The target is a PepSY domain-containing protein from the Bacteroidota/Chlorobiota group, and the sequence here may be just one of its domains. The binding site lies along a helix near its N-terminus and takes in nearby loops.

Target sequence: MLDVKEATQVALSYFEDLYGEDAFSNVLLEEVEREEEDDTPYWLITIGFTETESEGPMGSLASNRRYKRFKVDAETGEVLSMKIRSVKNA

The binder is a nanobody, which starts from this sequence: QVQLVESGGGLVQAGGSLRLSCAASGSTISDLVMGWYRQAPGKQRDFLAVILTSGRTYYADSVKGRFTISRDNAKNTAYLQMNSLKVEDTAVYYCAALRIGSGVRYYWGQGTQVTVSS

Computed backbone of the complex, before any changes:
Amino acid sequence: MLDVKEATQVALSYFEDLYGEDAFSNVLLEEVEREEEDDTPYWLITIGFTETESEGPMGSLASNRRYKRFKVDAETGEVLSMKIRSVKNA
Amino acid sequence: QVQLVESGGGLVQAGGSLRLSCAASGSTISDLVMGWYRQAPGKQRDFLAVILTSGRTYYADSVKGRFTISRDNAKNTAYLQMNSLKVEDTAVYYCAALRIGSGVRYYWGQGTQVTVSS
Repeated sequence: MLDVKEATQVALSYFEDLYGEDAFSNVLLEEVEREEEDDTPYWLITIGFTETESEGPMGSLASNRRYKRFKVDAETGEVLSMKIRSVKNA
Repeated sequence: QVQLVESGGGLVQAGGSLRLSCAASGSTISDLVMGWYRQAPGKQRDFLAVILTSGRTYYADSVKGRFTISRDNAKNTAYLQMNSLKVEDTAVYYCAALRIGSGVRYYWGQGTQVTVSS
């Protein structure tokens, strides 16, 4: 069964949009949760990052923080989903 | 700075095998998460395989049982053994390294072409 470090490494390996880093900065592990659904254990790994585009709709770097949440099967390491995570009432 | 150089690509007939190599410099690969990815023309880059710092390996479903990632720490080199190749495996193959320290850093090779003919 994967530990948290291994699950994080798997999640980051699947998050290919971070490659070529000029578009994103401050890539951080933000949240980690261990859950179980229907006898299947999994990790929820939240990766935060900042878009560096200068004239985006948000203009301010502090307001451009984006999050992706990965559901990783804790026994097999399969990435079951990758979803946008909102910090507001999403 | 980590630098990655892929080799071993080329033309191969369907059903054949090929071994890709990824020589790393600037860091010891036992401290890195090493991965292989591919991109066919007009497609998104696809994850294929990863070997974690622990030595554990994970594969995309499309290549499980056909592809094997490994590493040789003494040679500072990662490998992708590709067996039972299909025309659909035709792509540019990229080696990547991931270092997790105070921040997350990604390093890419320049890619090597693999062409599978029927």

Residues are numbered sequentially along each chain, not by an antibody scheme. Every structure here, and every gain, loss or tie, is calculated rather than measured. Each design mutates the current lead, initially the starting nanobody, and is compared with it.

## Arginine at 54

What does S54R do to the CDR2 serine's hydrogen bond with the target's Glu6? The design is predicted to bind much worse, and no reliable binding pose emerges. Arginine could pair with glutamate in principle, but it may be too long for a spot that serine already reaches.

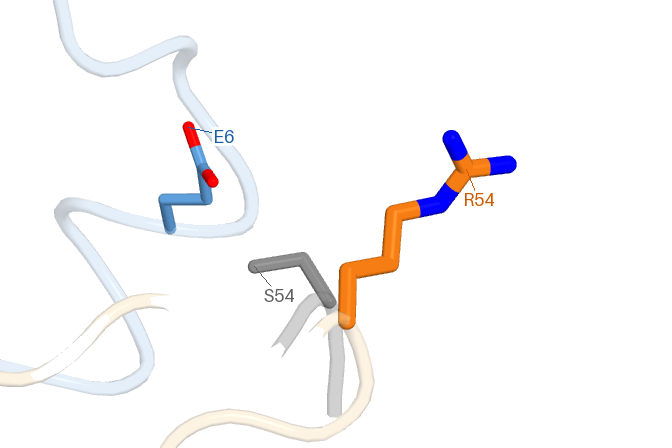
S54R overlaid on the lead's pose near Glu6, with the old side chain gray, the new one orange and target residues blue. The close-ups each come from a single predicted structure, whose polar contacts are dashed; the text goes by what most predictions agree on, which may be fewer bonds.

## Isoleucine at 106

In CDR3, Tyr106 hydrogen bonds to the backbone of the target's Leu12. How does Y106I compare? The predicted effect is strongly negative, with no dependable placement on the target. Isoleucine is branched and entirely nonpolar, which may suit this patch poorly.

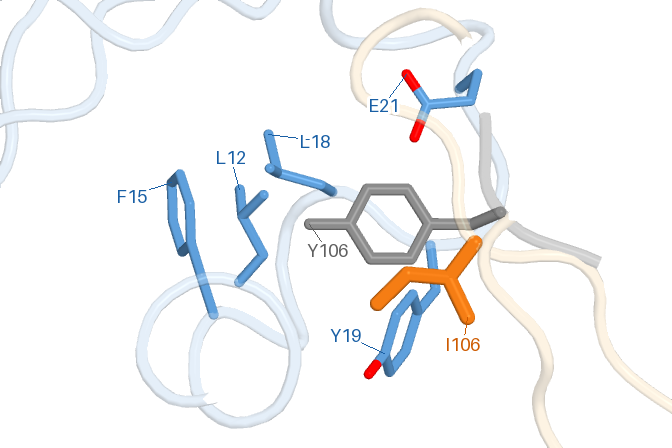
Y106I overlaid on the lead's pose near the target's Leu12 and Phe15.

## Leucine at 106

What about Y106L, which replaces the same tyrosine and its bond to Leu12? This too is expected to be a far weaker binder, with an uncertain pose. Moving the branch point doesn't help, so the purely hydrocarbon side chain is the likelier problem.

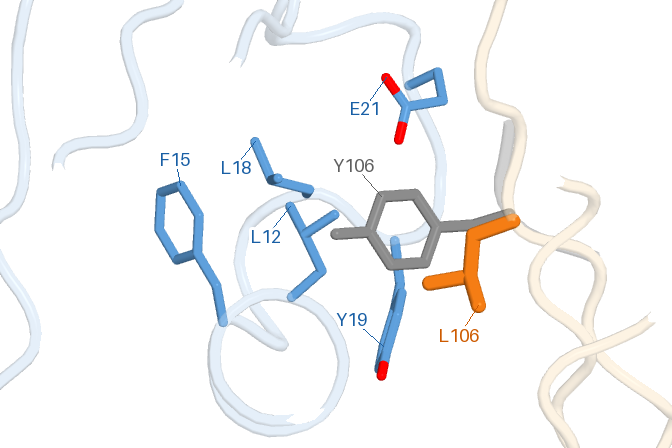
Y106L superimposed on the lead's pose beside the target's Leu12 and Phe15.

## Tyrosine at 54

S54Y keeps a hydroxyl where serine bonds to the target's Glu6, but mounts it on a ring. Is that equivalent? The mutation is predicted to weaken binding sharply and leaves no convincing complex. Together with arginine, it suggests there is little room here.

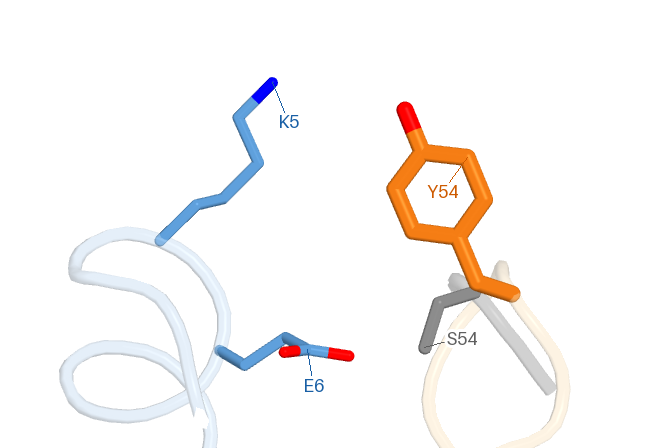
S54Y overlaid on the lead's pose near the target's Lys5 and Glu6.

## Asparagine at 56

Arg56 in CDR2 packs against the target's Glu6, forms a salt bridge with it and hydrogen bonds to the backbone of Met1. What follows from R56N? It is predicted to bind far worse, without a trustworthy pose. Short, neutral asparagine probably lacks both the reach and the charge these contacts need.

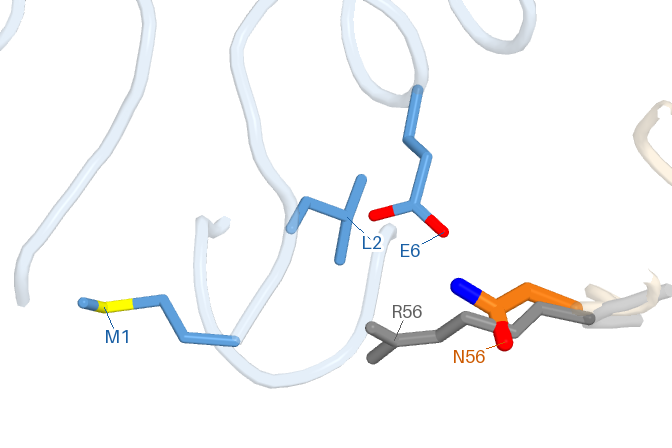
R56N placed on the lead's pose with the target's Met1, Leu2 and Glu6.

## Arginine at 98

CDR3's Leu98 rests against the target's Leu12. How does L98R fare? The predicted effect is heavily negative, and the nanobody finds no clear orientation. A long, charged side chain may be hard to accommodate beside that hydrophobic residue.

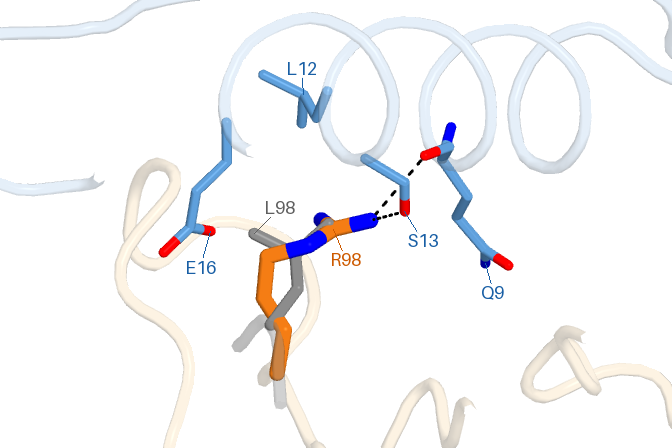
L98R with the target's Gln9, Leu12, Ser13 and Glu16.

## Isoleucine at 58

Tyr58 in CDR2 lies across the target's Leu2, Val10, Thr76 and Gly77. What happens with Y58I? The design is predicted to bind better and becomes the current lead.

Ile58 touches only Gly77, while the binder's Arg56 gains packing against Leu2. In the framework, Tyr37 loses its hydrogen bond to the target's Ser13 backbone, and Phe47 leaves the target's Tyr14. The contacts don't readily explain the gain, though a smaller side chain may let CDR2 settle more comfortably.

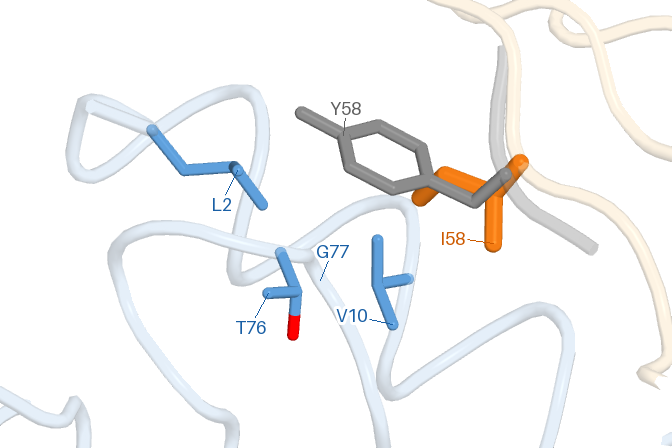
Y58I with the target's Leu2, Val10, Thr76 and Gly77.

## Tryptophan at 52

Leu52 in CDR2 sits against Glu6, Gln9 and Val10 on the target helix. What does L52W make of that space? It is expected to be a much weaker binder, with no credible pose. Leucine already nestles between turns of the helix, where a rigid double ring probably cannot fit.

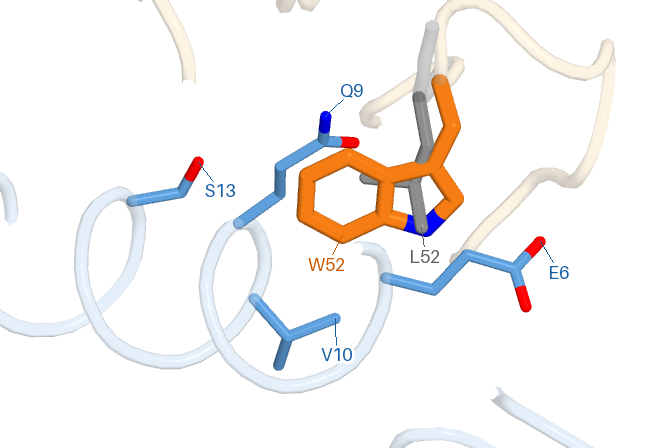
L52W overlaid on the lead's pose near the target's Glu6, Gln9 and Val10.

## Threonine at 98

How much does Leu98's contact with the target's Leu12 matter when L98T shortens the side chain? Predicted binding is about the same, so the lead keeps leucine. Thr98 only grazes the target's Ser13 and Glu16. The binder's Tyr37 regains its bond to the Ser13 backbone, but its Asp61 comes near the target's like-charged Glu78. These changes may offset each other, and the leucine contact seems dispensable.

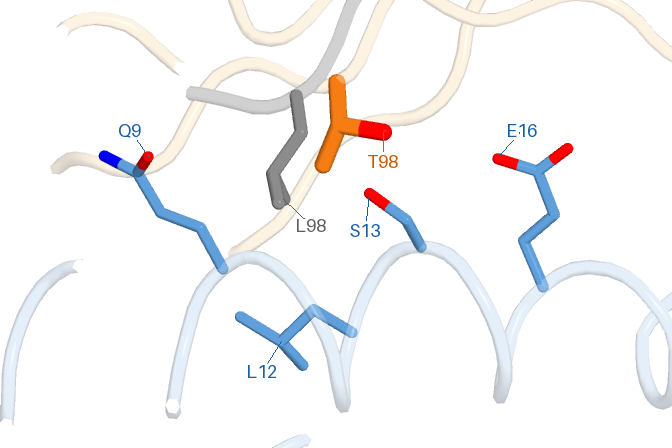
L98T among the target's Gln9, Leu12, Ser13 and Glu16.

## Tyrosine at 56

Arg56 now touches the target's Leu2 as well as Met1 and Glu6. What does a ring do here, in R56Y? The mutation is predicted to weaken binding. Tyr56 keeps the Leu2 packing and hydrogen bonds to the target's Thr76 backbone, but gives up Met1 and Glu6. As with asparagine, the missing salt bridge is a likely cost.

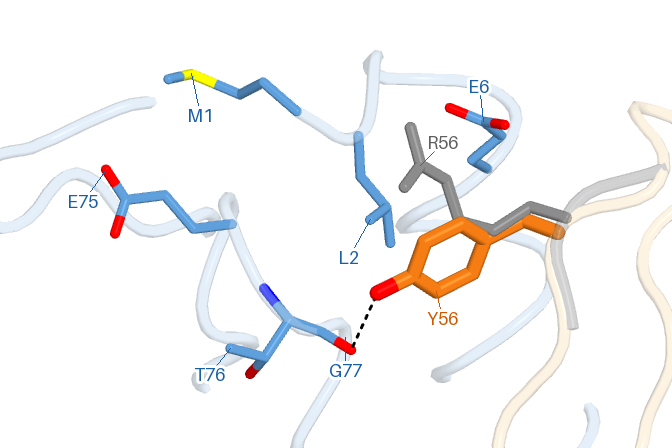
R56Y with the target's Met1, Leu2, Glu6 and Thr76.

## Proline at 98

What if L98P puts proline where leucine meets the target's Leu12? The design is predicted to bind much worse, and its pose is unreliable. Since threonine is tolerated without that contact, the trouble probably lies in the backbone: proline restricts it and removes an amide hydrogen, which could distort the base of CDR3.

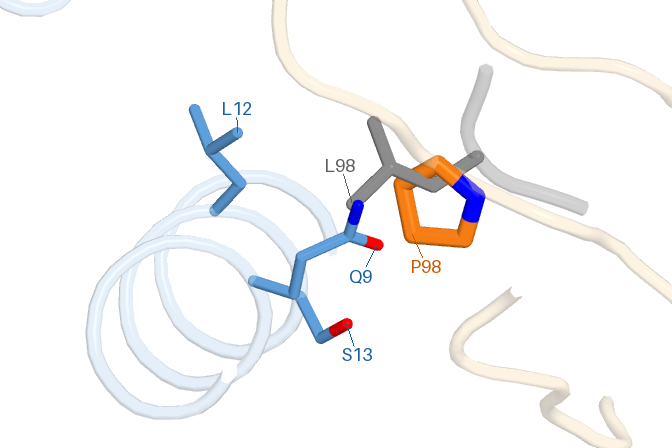
L98P near the target's Gln9, Leu12 and Ser13.

## Leucine at 50

Val50 in CDR2 only brushes the target's Ser13 in the current lead. What does V50L change? It is predicted to strengthen binding, and becomes the current lead, carrying Y58I with it. Leu50 packs against both Val10 and Ser13, and the binder's Leu98 gains contact with Gln9. The extra carbon appears to close a gap against the helix.

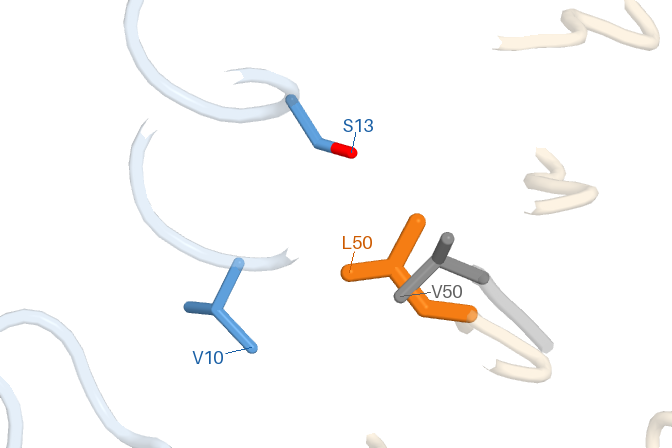
V50L beside the target's Val10 and Ser13.

## Glutamate at 106

In this lead, Tyr106 packs against the target's Leu12 and Glu16 and retains its bond to the Leu12 backbone. How does Y106E behave? The predicted effect is strongly negative. Glu106 touches only Glu16 and the pose shifts, pulling the binder's Leu50 off Val10 and its Leu52 and Leu98 off Gln9. Repulsion between the glutamates is a plausible cause.

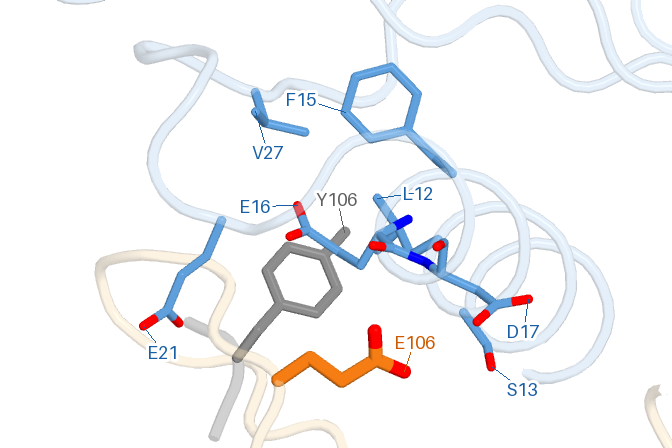
Y106E with nearby target residues including Leu12, Glu16 and Asp17.

## Glutamine at 106

And Y106Q, which offers Leu12 and Glu16 an amide in place of tyrosine? Predicted binding is essentially unchanged, and the lead stands. Gln106 packs against Glu16 without bonding to Leu12. The binder's Val104 picks up Glu16 as framework Trp108 loses it, and Leu98 trades Gln9 for Ser13. So the backbone bond is not essential, and glutamate's penalty probably comes from its charge.

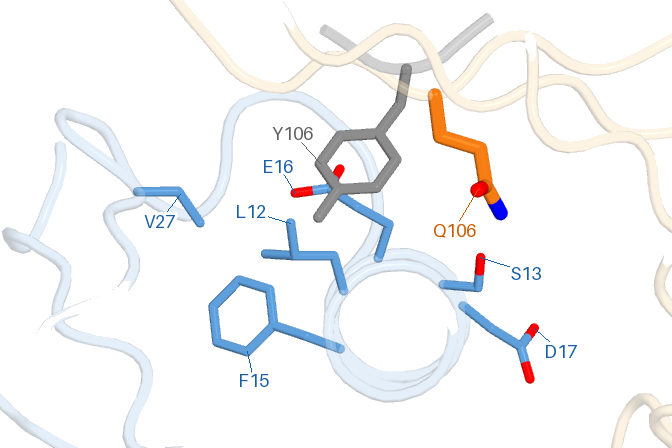
Y106Q with nearby target residues including Leu12, Ser13 and Glu16.

## Tyrosine at 33

Val33 in CDR1 leans on the target's Gln9. What is the effect of V33Y? The design is expected to be a far weaker binder, with no well-defined pose. The binder's Leu52, Thr53 and Leu98 also gather around Gln9, so a ring likely overcrowds the spot.

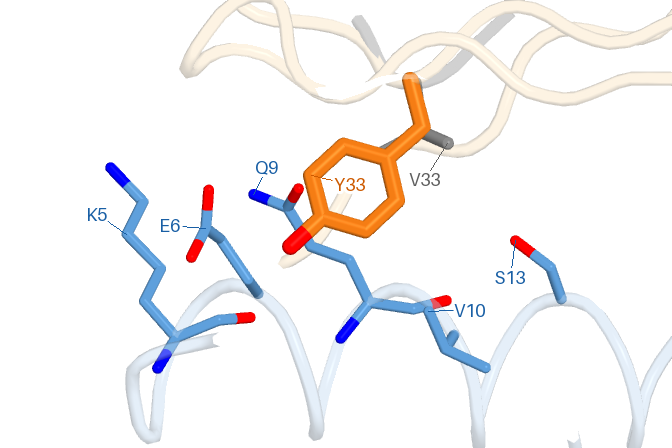
V33Y overlaid on the lead's pose near the target's Glu6, Gln9 and Val10.

## Arginine at 58

Ile58 contacts just the target's Gly77. Where does I58R take things? It is predicted to bind much worse. Arg58 reaches Val10 as well as Gly77, and the binder's Ile100 gains Gln9. However, Leu50 loses Val10, and framework Arg45 loses its salt bridge and backbone hydrogen bond with the target's Asp17. The long, charged side chain may intrude on Leu50's packing and unsettle the wider interface.

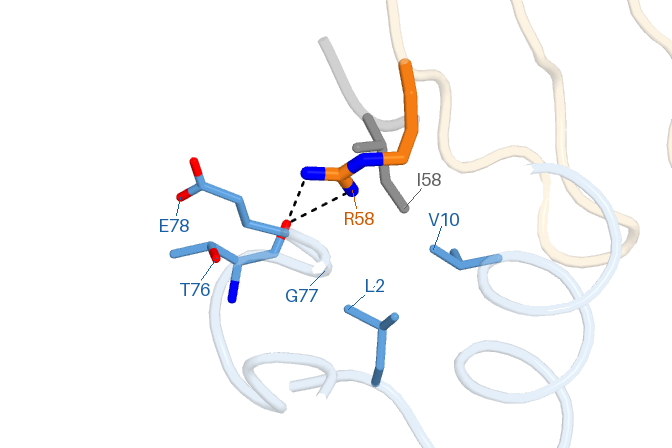
I58R with the target's Leu2, Val10, Gly77 and Glu78.

## Asparagine at 106

Y106N puts a shorter amide where tyrosine meets the target's Leu12 and Glu16. Does length matter? The predicted effect is roughly neutral, and tyrosine stays. Much as with glutamine, Asn106 and Val104 pack against Glu16, while Trp108 loses Glu16 and Leu98 loses Gln9. An uncharged polar group seems to count for more than size, although isoleucine and leucine were tried on an earlier lead.

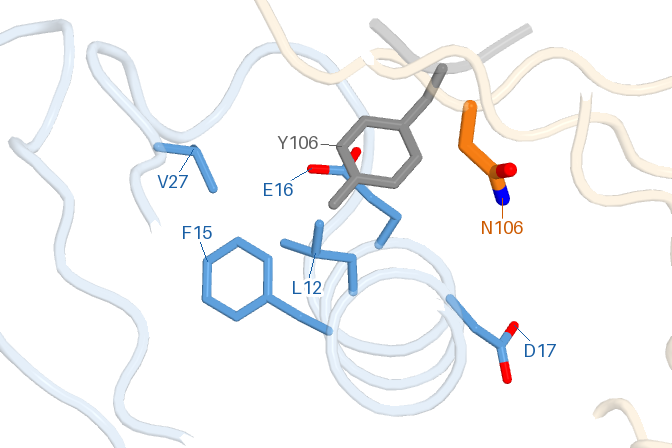
Y106N near the target's Leu12, Phe15 and Glu16.

## Aspartate at 53

Thr53 in CDR2 packs against the target's Gln9 and hydrogen bonds to it through both backbone and side chain. What does T53D bring? The mutation is predicted to weaken binding. Asp53 forms a salt bridge with the target's Lys5 and still hydrogen bonds to Gln9, but the backbone bond and packing disappear. The new charge pair apparently cannot repay that lost fit.

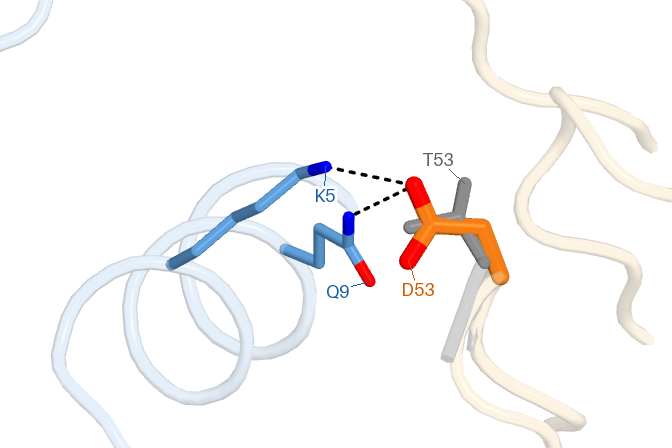
T53D with the target's Lys5 and Gln9.

## What this target wants

The best design is V50L/Y58I. It is predicted to bind much better than the starting nanobody, although confidence in its modelled interface is only moderate.

Its sequence: QVQLVESGGGLVQAGGSLRLSCAASGSTISDLVMGWYRQAPGKQRDFLALILTSGRTIYADSVKGRFTISRDNAKNTAYLQMNSLKVEDTAVYYCAALRIGSGVRYYWGQGTQVTVSS

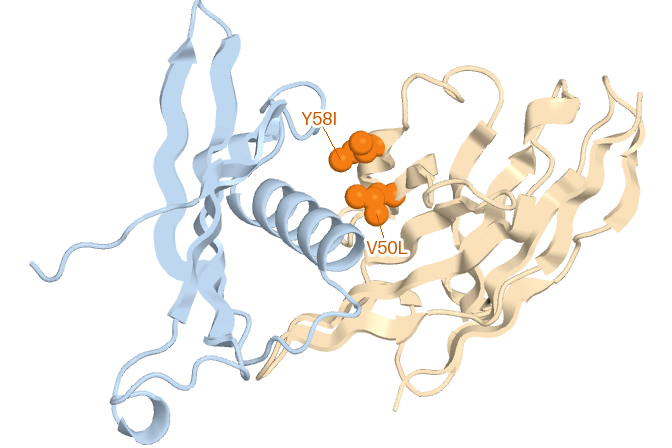
The final complex, with the target pale blue, the binder pale orange and the mutated side chains as orange spheres.

The predictions favor a close fit along the target helix, carried largely by CDR2. Leucines at binder positions 50 and 52 cover the target's Val10, with compact, hydrophobic Ile58 alongside at Gly77. Small Val33 and Thr53 hold the target's Gln9, while Glu6 is best met by a short hydrogen bonder at 54 and arginine at 56.

CDR3 covers the target's Leu12 with Leu98, Ile100 and Val104, and position 98 also accepts threonine. Position 106 favors an uncharged side chain with a polar group: tyrosine, glutamine or asparagine. Framework Arg45 and Trp108 reach the target's Asp17 and Glu16, though neither was mutated.

The predictions argue against bulk at 33, 52 and 54, aspartate at 53, losing the charge at 56, arginine at 58 or 98, proline at 98, and acidic or purely aliphatic side chains at 106.